# Antibody Fv variants against a Bacillaceae DUF1653 domain-containing protein

The starting design is an antibody Fv that sits across strands and neighbouring loops of a DUF1653 domain-containing protein from Bacillaceae. CDR-H2 covers a largely hydrophobic patch and runs beside the target's C-terminal tail, CDR-H3 meets a strand backbone, and the light chain faces a charged area. All structures here are predictions, and every effect on binding is computed from them, not measured.

Target sequence: MDNKKVKIYRYYKGGIYLVTGKGKQTGTNEEMVIYEDAKGNTWIEPQSTFMADIEVCGVKVPRFEHLGNFYKSN

Starting design: VH: QVQLVQSGAEVKKPGASVKVSCKAFGYTFDGDIIHWVRQAPGQGLEWVGWIWFRLGVINYAQKFQGRVTMTRDTSISTAYMELSRLRSDDTAVYYCARSPGDLSKSQALDYWGQGTMVTVSS VL: DIQMTQSPSSVSASVGDRVTIACRASQSIRSYLNWYQQRPGKAPQLLIYAASKLQSGVPSRFSGSGSGTDFTLTINSLQPEDFATYYCQQSRRFPLTFGGGTKLEIK

A model of the two together, with the target as the first chain:
């Protein structure tokens, strides 16, 4: 519990997402990120896309910005 | 109308603990982030920490790490903050405030509770 | 941690005046800057989010500007209900941090 770090990200359009895991897609061996949104839906996408930058009004910003150290409450 | 309603004022001795509640009326917290912010008499605002209501993810300001616990009860749309080993400089008004967890407002605190005065004196 | 420096700490002004309040971040917060108004004895209320976006119900005499590290709240044509304390707050990174506040008093 005290050692259970979790990663929270902000999507560039707003909204907060919890990364719950990582895995490899069978067949392609591509690294995937597993995450939850505020409504409790689970999403899966390639790590390369998740970690990418995106251009907003001529400025590159992270598509998902890491927000710091977080922990699960009991 | 949407309201965040906090529990009543508390008077505590040094070394005690206090638990403050924050309940949503007119809606349910659901995917919201519930923040706790305190204000000592005549002073500014100090962020204590947050709890992501649905997912139970917490983050505390380092100053409070080890003394604060944030929990919630999803069945009654209520968030809690417990502060232990109280000392006189914990005397403050404690506010709950929410930020939406969805695509809006960039973690701005758009609804606030009325505040709970916690007085710590011998 | 991102430190927020707010100036001035207090200002005296008359109804109808134009007032500006400055807020500076110790590192870039892009546009993740919010402004709150706190009237005596009341909880803070959100005025402006994302540096320049007006919260619903906030009069248009309030405006915010800036990005990066330097931000300004402007109140045009001060009204009696605007005498309060104003706080900036960054929301780019946790812990969330507030400026020290600016108390706006009637002259």
């Amino acid at each position: 519990m005290d050692n259970k770090k979790v990663k929270i990200y902000r999507y560039y359009k707003g909204g907060i997402y919890l990364v719950t895991g990582k895995g490899k897609q069978t067949g392609t061996n591509e690294e995937m990120v597993i995450y939850e949104d505020a409504k409790g839906n689970t999403w899966i996408e390639p790590q390369s896309t998740f970690m990418a930058d995106i251009e907003v009004c001529g400025v590159k910003v992270p598509r998902f910005e890491h927000l710091g150290n977080f922990y699960k409450s009991n | 109308q949407v309201q965040l309603v906090q529990s009543g004022a508390e008077v505590k001795k040094p070394g005690a603990s206090v638990k403050v509640s924050c309940k949503a009326f007119g809606y349910t917290f659901d995917g919201d982030i519930i923040h706790w912010v305190r204000q000592a008499p005549g002073q500014g605002l100090e962020w204590v920490g947050w709890i992501w209501f649905r997912l139970g993810v917490i983050n505390y300001a380092q100053k409070f790490q080890g003394r604060v616990t944030m929990t919630r009860d999803t069945s009654i749309s209520t968030a809690y903050m417990e502060l232990s080993r109280l000392r006189s400089d914990d005397t403050a008004v404690y506010y709950c405030a929410r930020s939406p967890g969805d695509l809006s407002k960039s973690q701005a605190l758009d609804y606030w509770g009325q505040g709970t005065m916690v007085t710590v004196s011998s | 941690d991102i430190q927020m420096t707010q100036s001035p700490s207090s200002v005296s002004a008359s109804v109808g005046d134009r007032v500006t309040i400055a807020c500076r971040a110790s590192q870039s917060i892009r546009s993740y800057l919010n402004w709150y108004q706190q009237r005596p004895g009341k909880a803070p209320q959100l005025l402006i989010y994302a540096a320049s976006k007006l919260q619903s119900g906030v009069p248009s005499r309030f405006s915010g500007s800036g990005s990066g590290t330097d931000f300004t709240l402007t109140i045009n044509s001060l009204q009696p209900e605007d005498f309060a304390t104003y706080y900036c707050q960054q929301s780019r990174r946790f812990p969330l941090t507030f400026g020290g506040g600016t108390k706006l008093e009637i002259k």

Binder residues carry H: for the heavy chain or L: for the light chain, and residues without a prefix belong to the target. Numbering is sequential along each chain. Each mutant is built on and compared with the template, the best design so far.

1. After H:W52F/H:G56N, the predicted interface is plausibly as stable as before. The tryptophan spans I8, I16, Y17, L18 and A38, whereas the smaller phenylalanine reaches only I16. H:N56 keeps the main-chain hydrogen bond with S73 and also bonds to that backbone through its side chain. The swaps may offset each other, or neither may matter much. The template is unchanged.

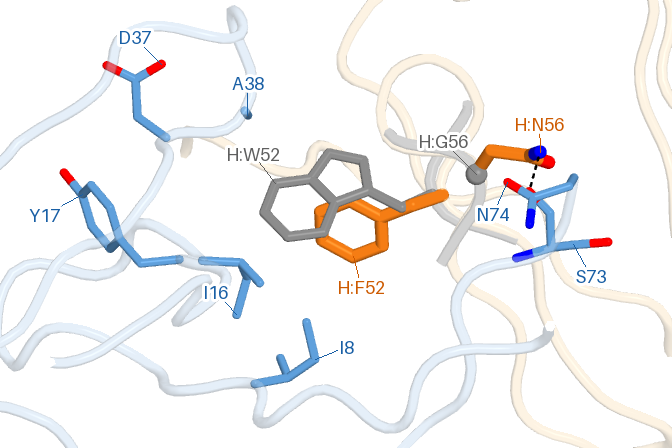
H:W52F/H:G56N near I8, I16, Y17, A38 and S73, with old side chains in gray, new ones in orange and target residues in blue. Throughout, dashed lines are the polar contacts of just the one model drawn; the text follows the consensus of the predictions, so the two can differ.

2. H:V57G/H:L103S: a worse predicted binder. H:V57 nestles among V6, I8, L18, F70 and K72, while glycine only grazes F70. H:S103 keeps G14 but gives up K13. H:W50 picks up I16, but H:W52 loses I8, H:L55 loses L18, and the bond from H:G56 to S73 goes. Emptying the valine's hydrophobic seat is a likely cost, though this pair does not separate the swaps.

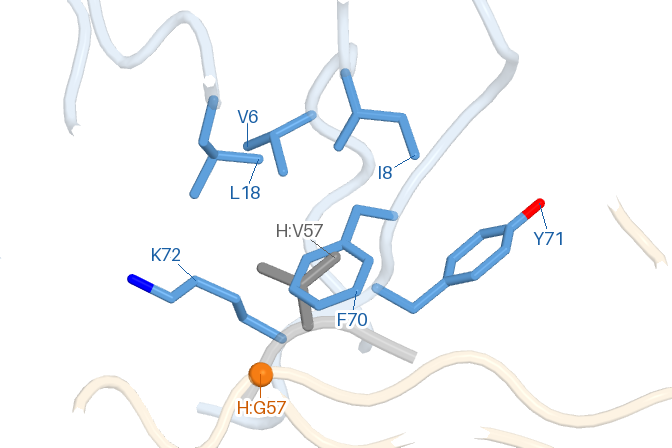
H:V57G with V6, I8, L18, F70 and K72.

3. Carrying H:I58E, the modelled complex appears less stable than the template. The isoleucine lies against Y71 and S73 and pairs its backbone with that of Y71. Glutamate retains only a hydrogen bond to S73, which is probably a poor exchange for nonpolar contact and backbone pairing along the tail.

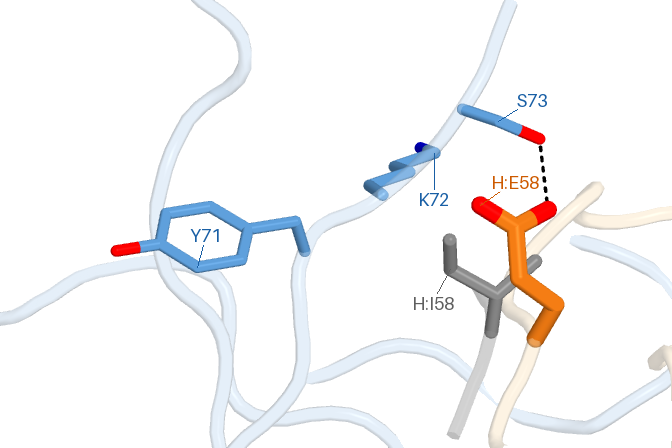
H:I58E beside Y71, K72 and S73.

4. H:I58V reads as a loss for predicted binding. Valine preserves the backbone bond with Y71 and still touches Y71 and S73, while L:R93 gains a hydrogen bond to the backbone of target residue H66. These contacts do not explain the drop, although the shorter side chain may fit less snugly.

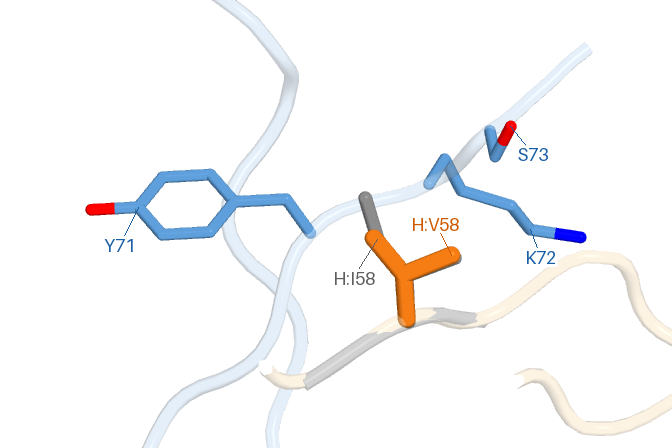
H:I58V beside Y71, K72 and S73.

5. Predicted binding verdict for L:Y32N: worsened. The tyrosine ring rests against R10, and asparagine makes no lasting contact. L:R30 loses its salt bridge to E65, along with its like-charge approach to R10, and H:W52 loses L18. The ring plausibly both covers R10 and helps organize the neighbouring charges.

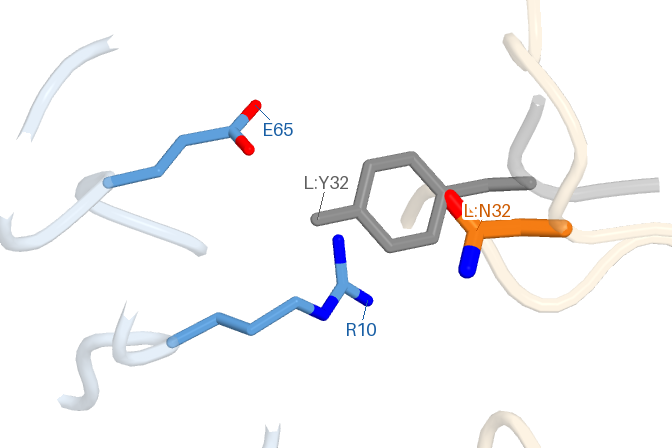
L:Y32N with R10 and E65.

6. With H:G56D, the computed interface is plausibly as stable as before. The main-chain bond with S73 survives, and aspartate also leans on that serine. The position seems to work through its backbone, gaining little from a small polar side chain. The swap is not carried forward.

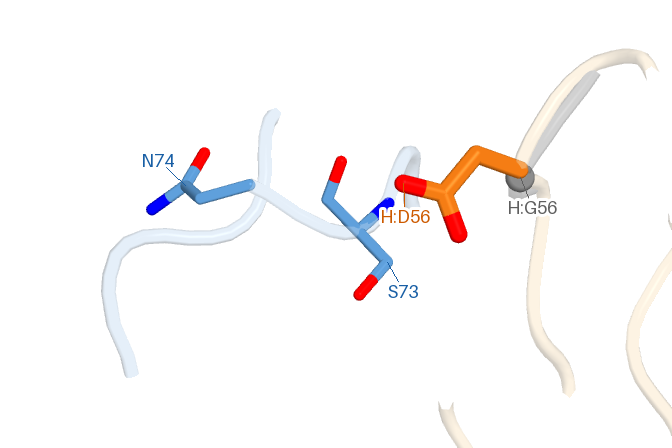
H:G56D next to S73 and N74.

7. H:R54F: a worse binder in the prediction. Arginine hydrogen-bonds to the A38 backbone and lies along K39. Phenylalanine touches K39 and G40 but has no side-chain donor, which suggests that this target loop prefers a polar partner for its backbone.

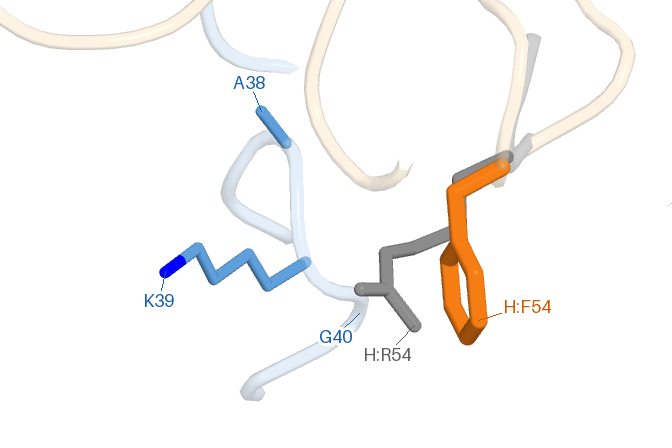
H:R54F with A38, K39 and G40.

8. Carrying H:W52Y/L:R92T, the predicted complex appears less stable than the template. Of the tryptophan's broad footprint, tyrosine keeps only L18, and contact with I8 passes from H:V57 to H:W50. L:T92 retains the backbone bond to R10 but cannot form the salt bridge to E65. Losing that charge pair is a reasonable suspect, but neither swap is tested alone.

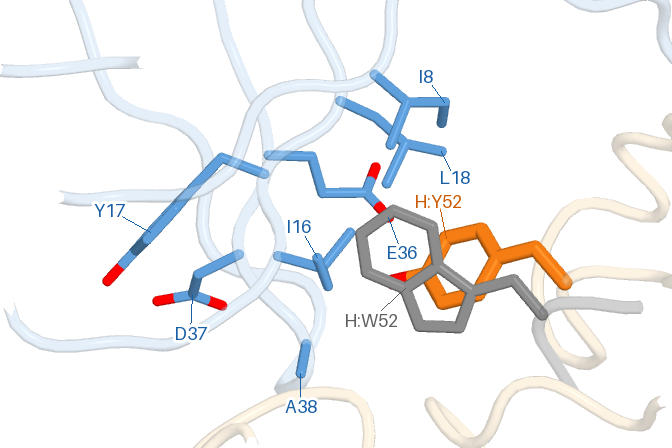
H:W52Y among I8, I16, Y17, L18 and A38.

9. H:L55H comes out as a gain for predicted binding. Leucine touches L18 and bonds through its backbone to K72. Histidine gives up the K72 bond but keeps L18, reaches E36 and hydrogen-bonds to the D37 backbone. A ring with polar nitrogens seems well suited to this border between hydrophobic and acidic surface. This mutant becomes the template.

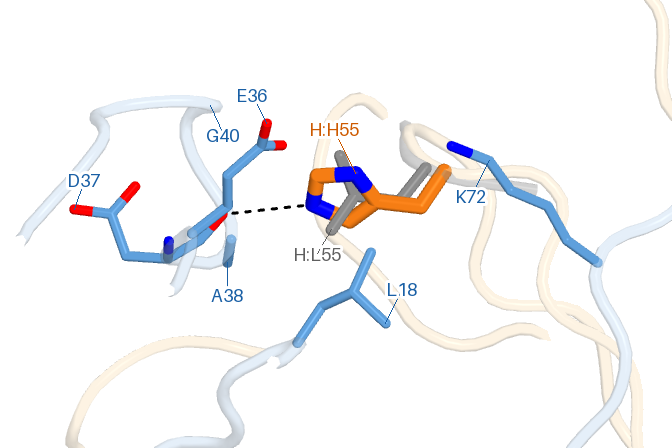
H:L55H with L18, E36, D37 and K72.

10. Computed binding verdict for H:S106Q/L:S91D: worsened. H:S106 has no persistent contact here, and glutamine merely brushes R10, G14 and G15. L:D91 makes the same backbone bond to R10 as serine. H:L103 settles against G15, but H:G101 loses its main-chain bond with I16. A shift of CDR-H3 could account for the result, though it cannot be assigned to either swap.

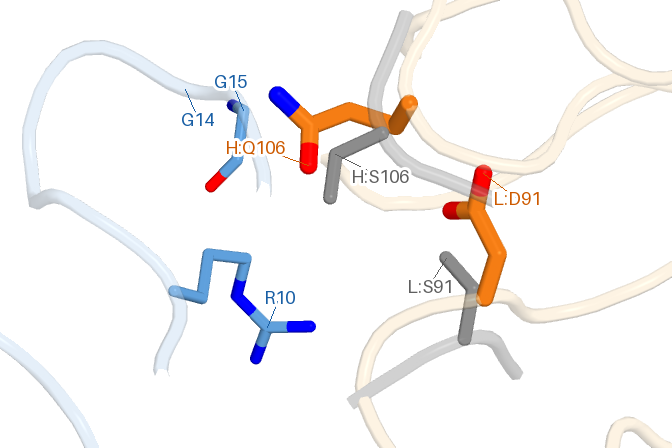
H:S106Q/L:S91D near R10, G14 and G15.

11. After H:L103S alone, the modelled interface is plausibly more stable. In this template the leucine only skims Y11, K13, G14 and G15, while serine forms a main-chain hydrogen bond with G15. Shedding a poorly buried hydrophobic group may let the loop sit better. The swap joins the template, and its result points to H:V57G as the likely liability in mutant 2, although the backgrounds differ.

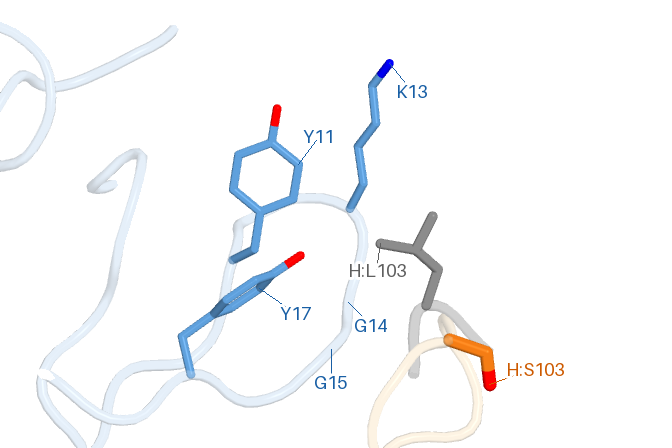
H:L103S with Y11, K13, G14 and G15.

12. H:W50Y: expected to be a worse binder. Tryptophan sits against F70, whereas tyrosine makes only glancing contact with I8 and F70. The larger indole is probably needed to reach across to the target's ring.

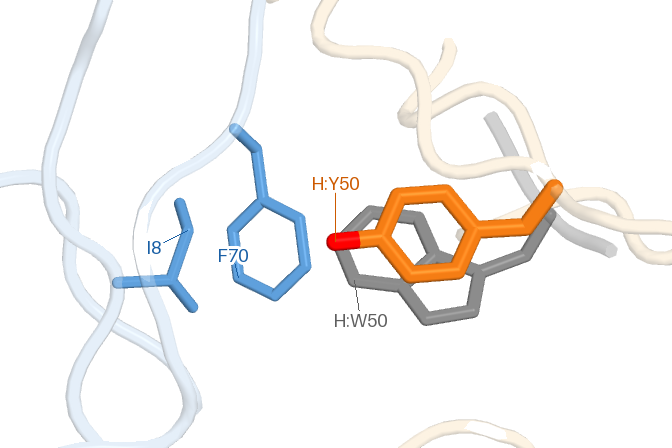
H:W50Y beside I8 and F70.

13. Carrying H:W52I/H:Q107L, the computed complex appears more stable than the template. Isoleucine keeps only L18 from the tryptophan's footprint, but H:L107 settles onto I16, where glutamine just grazes R10 and I16. H:S106 now bonds to R10 and touches G14. H:H55 trades its packing against E36 and its D37 bond for contact with A38, and H:R54 loses its bond to the A38 backbone. Aliphatic side chains may fit I16 and L18 better while letting the loops readjust. The credit belongs to the pair, and both swaps enter the template.

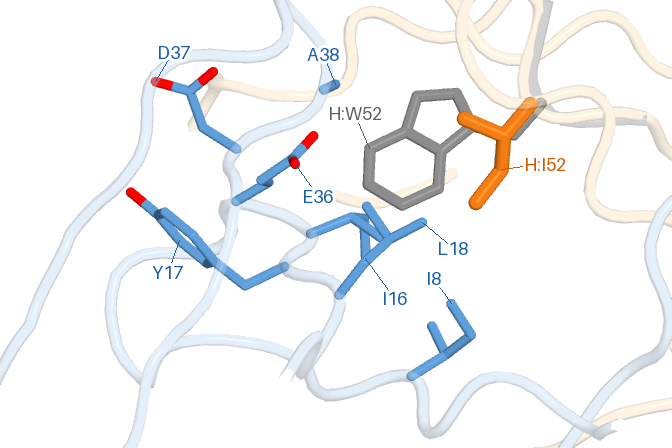
H:W52I among I8, I16, Y17, L18 and A38.

14. L:R30N looks like a non-event for predicted binding. Asparagine gives up the arginine's contact with V61 and its salt bridge to E65, while L:Y32 gains a hydrogen bond to R10. That bond may compensate, and the template also has L:R92 and L:R93 paired with E65. The template keeps L:R30.

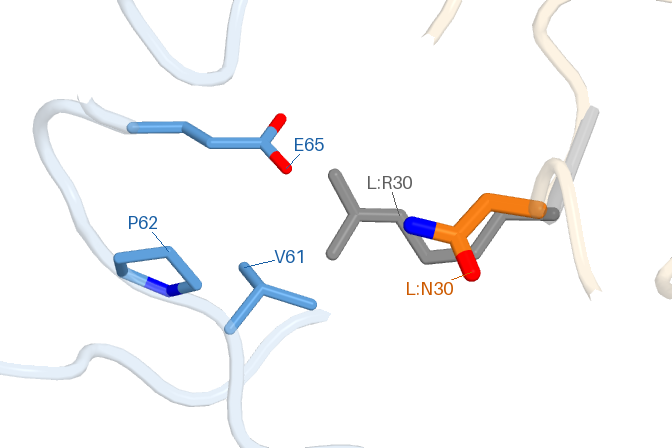
L:R30N with V61, P62 and E65.

15. Modelled binding verdict for H:G101L: worsened. Leucine keeps the main-chain bond with I16 and adds contact with I16 and A38. Around it, H:I33 loses I16, H:H55 loses A38, H:D102 gains A38, and the hydrogen bond from H:R54 moves from the backbone of K39 to that of A38. The added bulk seems to displace neighbours that already cover this surface.

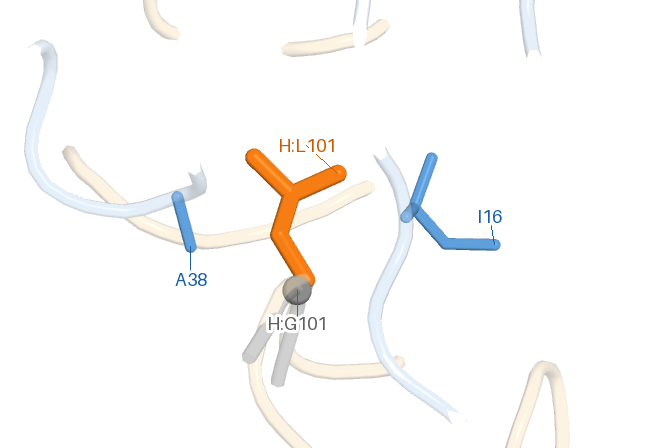
H:G101L next to I16 and A38.

16. After H:D102Y/L:S91D, the predicted interface is plausibly as stable as before. Tyrosine lies against K39 in place of the aspartate's salt bridge, while L:D91 keeps the backbone bond to R10 and adds a salt bridge to it. H:S106 exchanges its R10 bond and G14 packing for contact with G15 and I16, and H:S103 regains a G15 backbone bond that the template lacks. Gains and losses may cancel, and neither swap is kept.

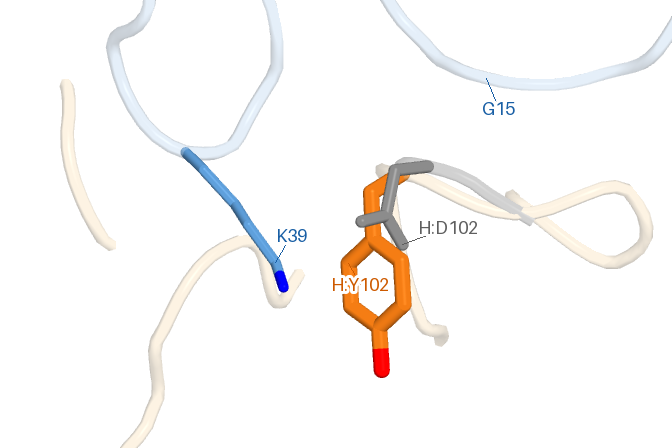
H:D102Y with G15 and K39.

The best design overall is mutant 13, which carries H:W52I/H:L55H/H:L103S/H:Q107L. It is predicted to bind far better than the starting design, and its interface is modelled with confidence.

Final design: VH: QVQLVQSGAEVKKPGASVKVSCKAFGYTFDGDIIHWVRQAPGQGLEWVGWIIFRHGVINYAQKFQGRVTMTRDTSISTAYMELSRLRSDDTAVYYCARSPGDSSKSLALDYWGQGTMVTVSS VL: DIQMTQSPSSVSASVGDRVTIACRASQSIRSYLNWYQQRPGKAPQLLIYAASKLQSGVPSRFSGSGSGTDFTLTINSLQPEDFATYYCQQSRRFPLTFGGGTKLEIK

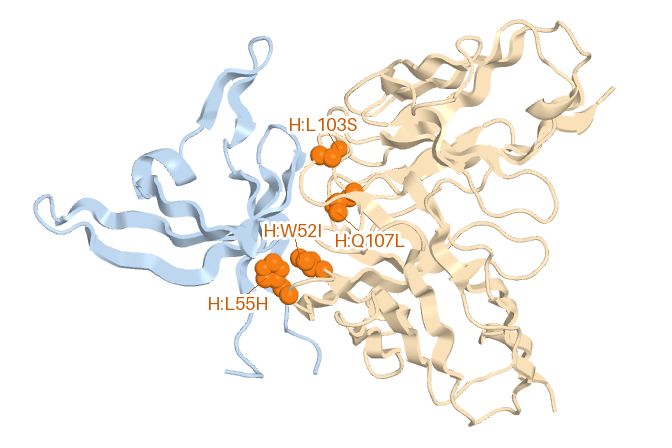
The final complex, with the target in pale blue, the binder in pale orange and side chains that differ from the start as orange spheres.

Against this target, the predictions favor a hydrophobic CDR-H2 core: a large aromatic at H:50 for F70, valine at H:57 among V6, I8 and F70, and isoleucine at H:58 along Y71. Toward the stretch from E36 to G40, they favor side chains that can hydrogen-bond, namely H:R54 and H:H55. Aliphatic H:I52 and H:L107, taken together, suit L18 and I16. In CDR-H3, the preference is for small residues, with glycine at H:101 pairing with the I16 backbone and serine at H:103 and probably H:106. On the light chain, it is for the L:Y32 ring against R10 and probably a positive charge at L:92 for E65.

H:56 and L:30 tolerate the small polar replacements tried. The predictions argue against shrinking H:50, H:57, H:58 or L:32, putting an acid at H:58, replacing the H:54 donor with a nonpolar ring, or adding bulk at H:101.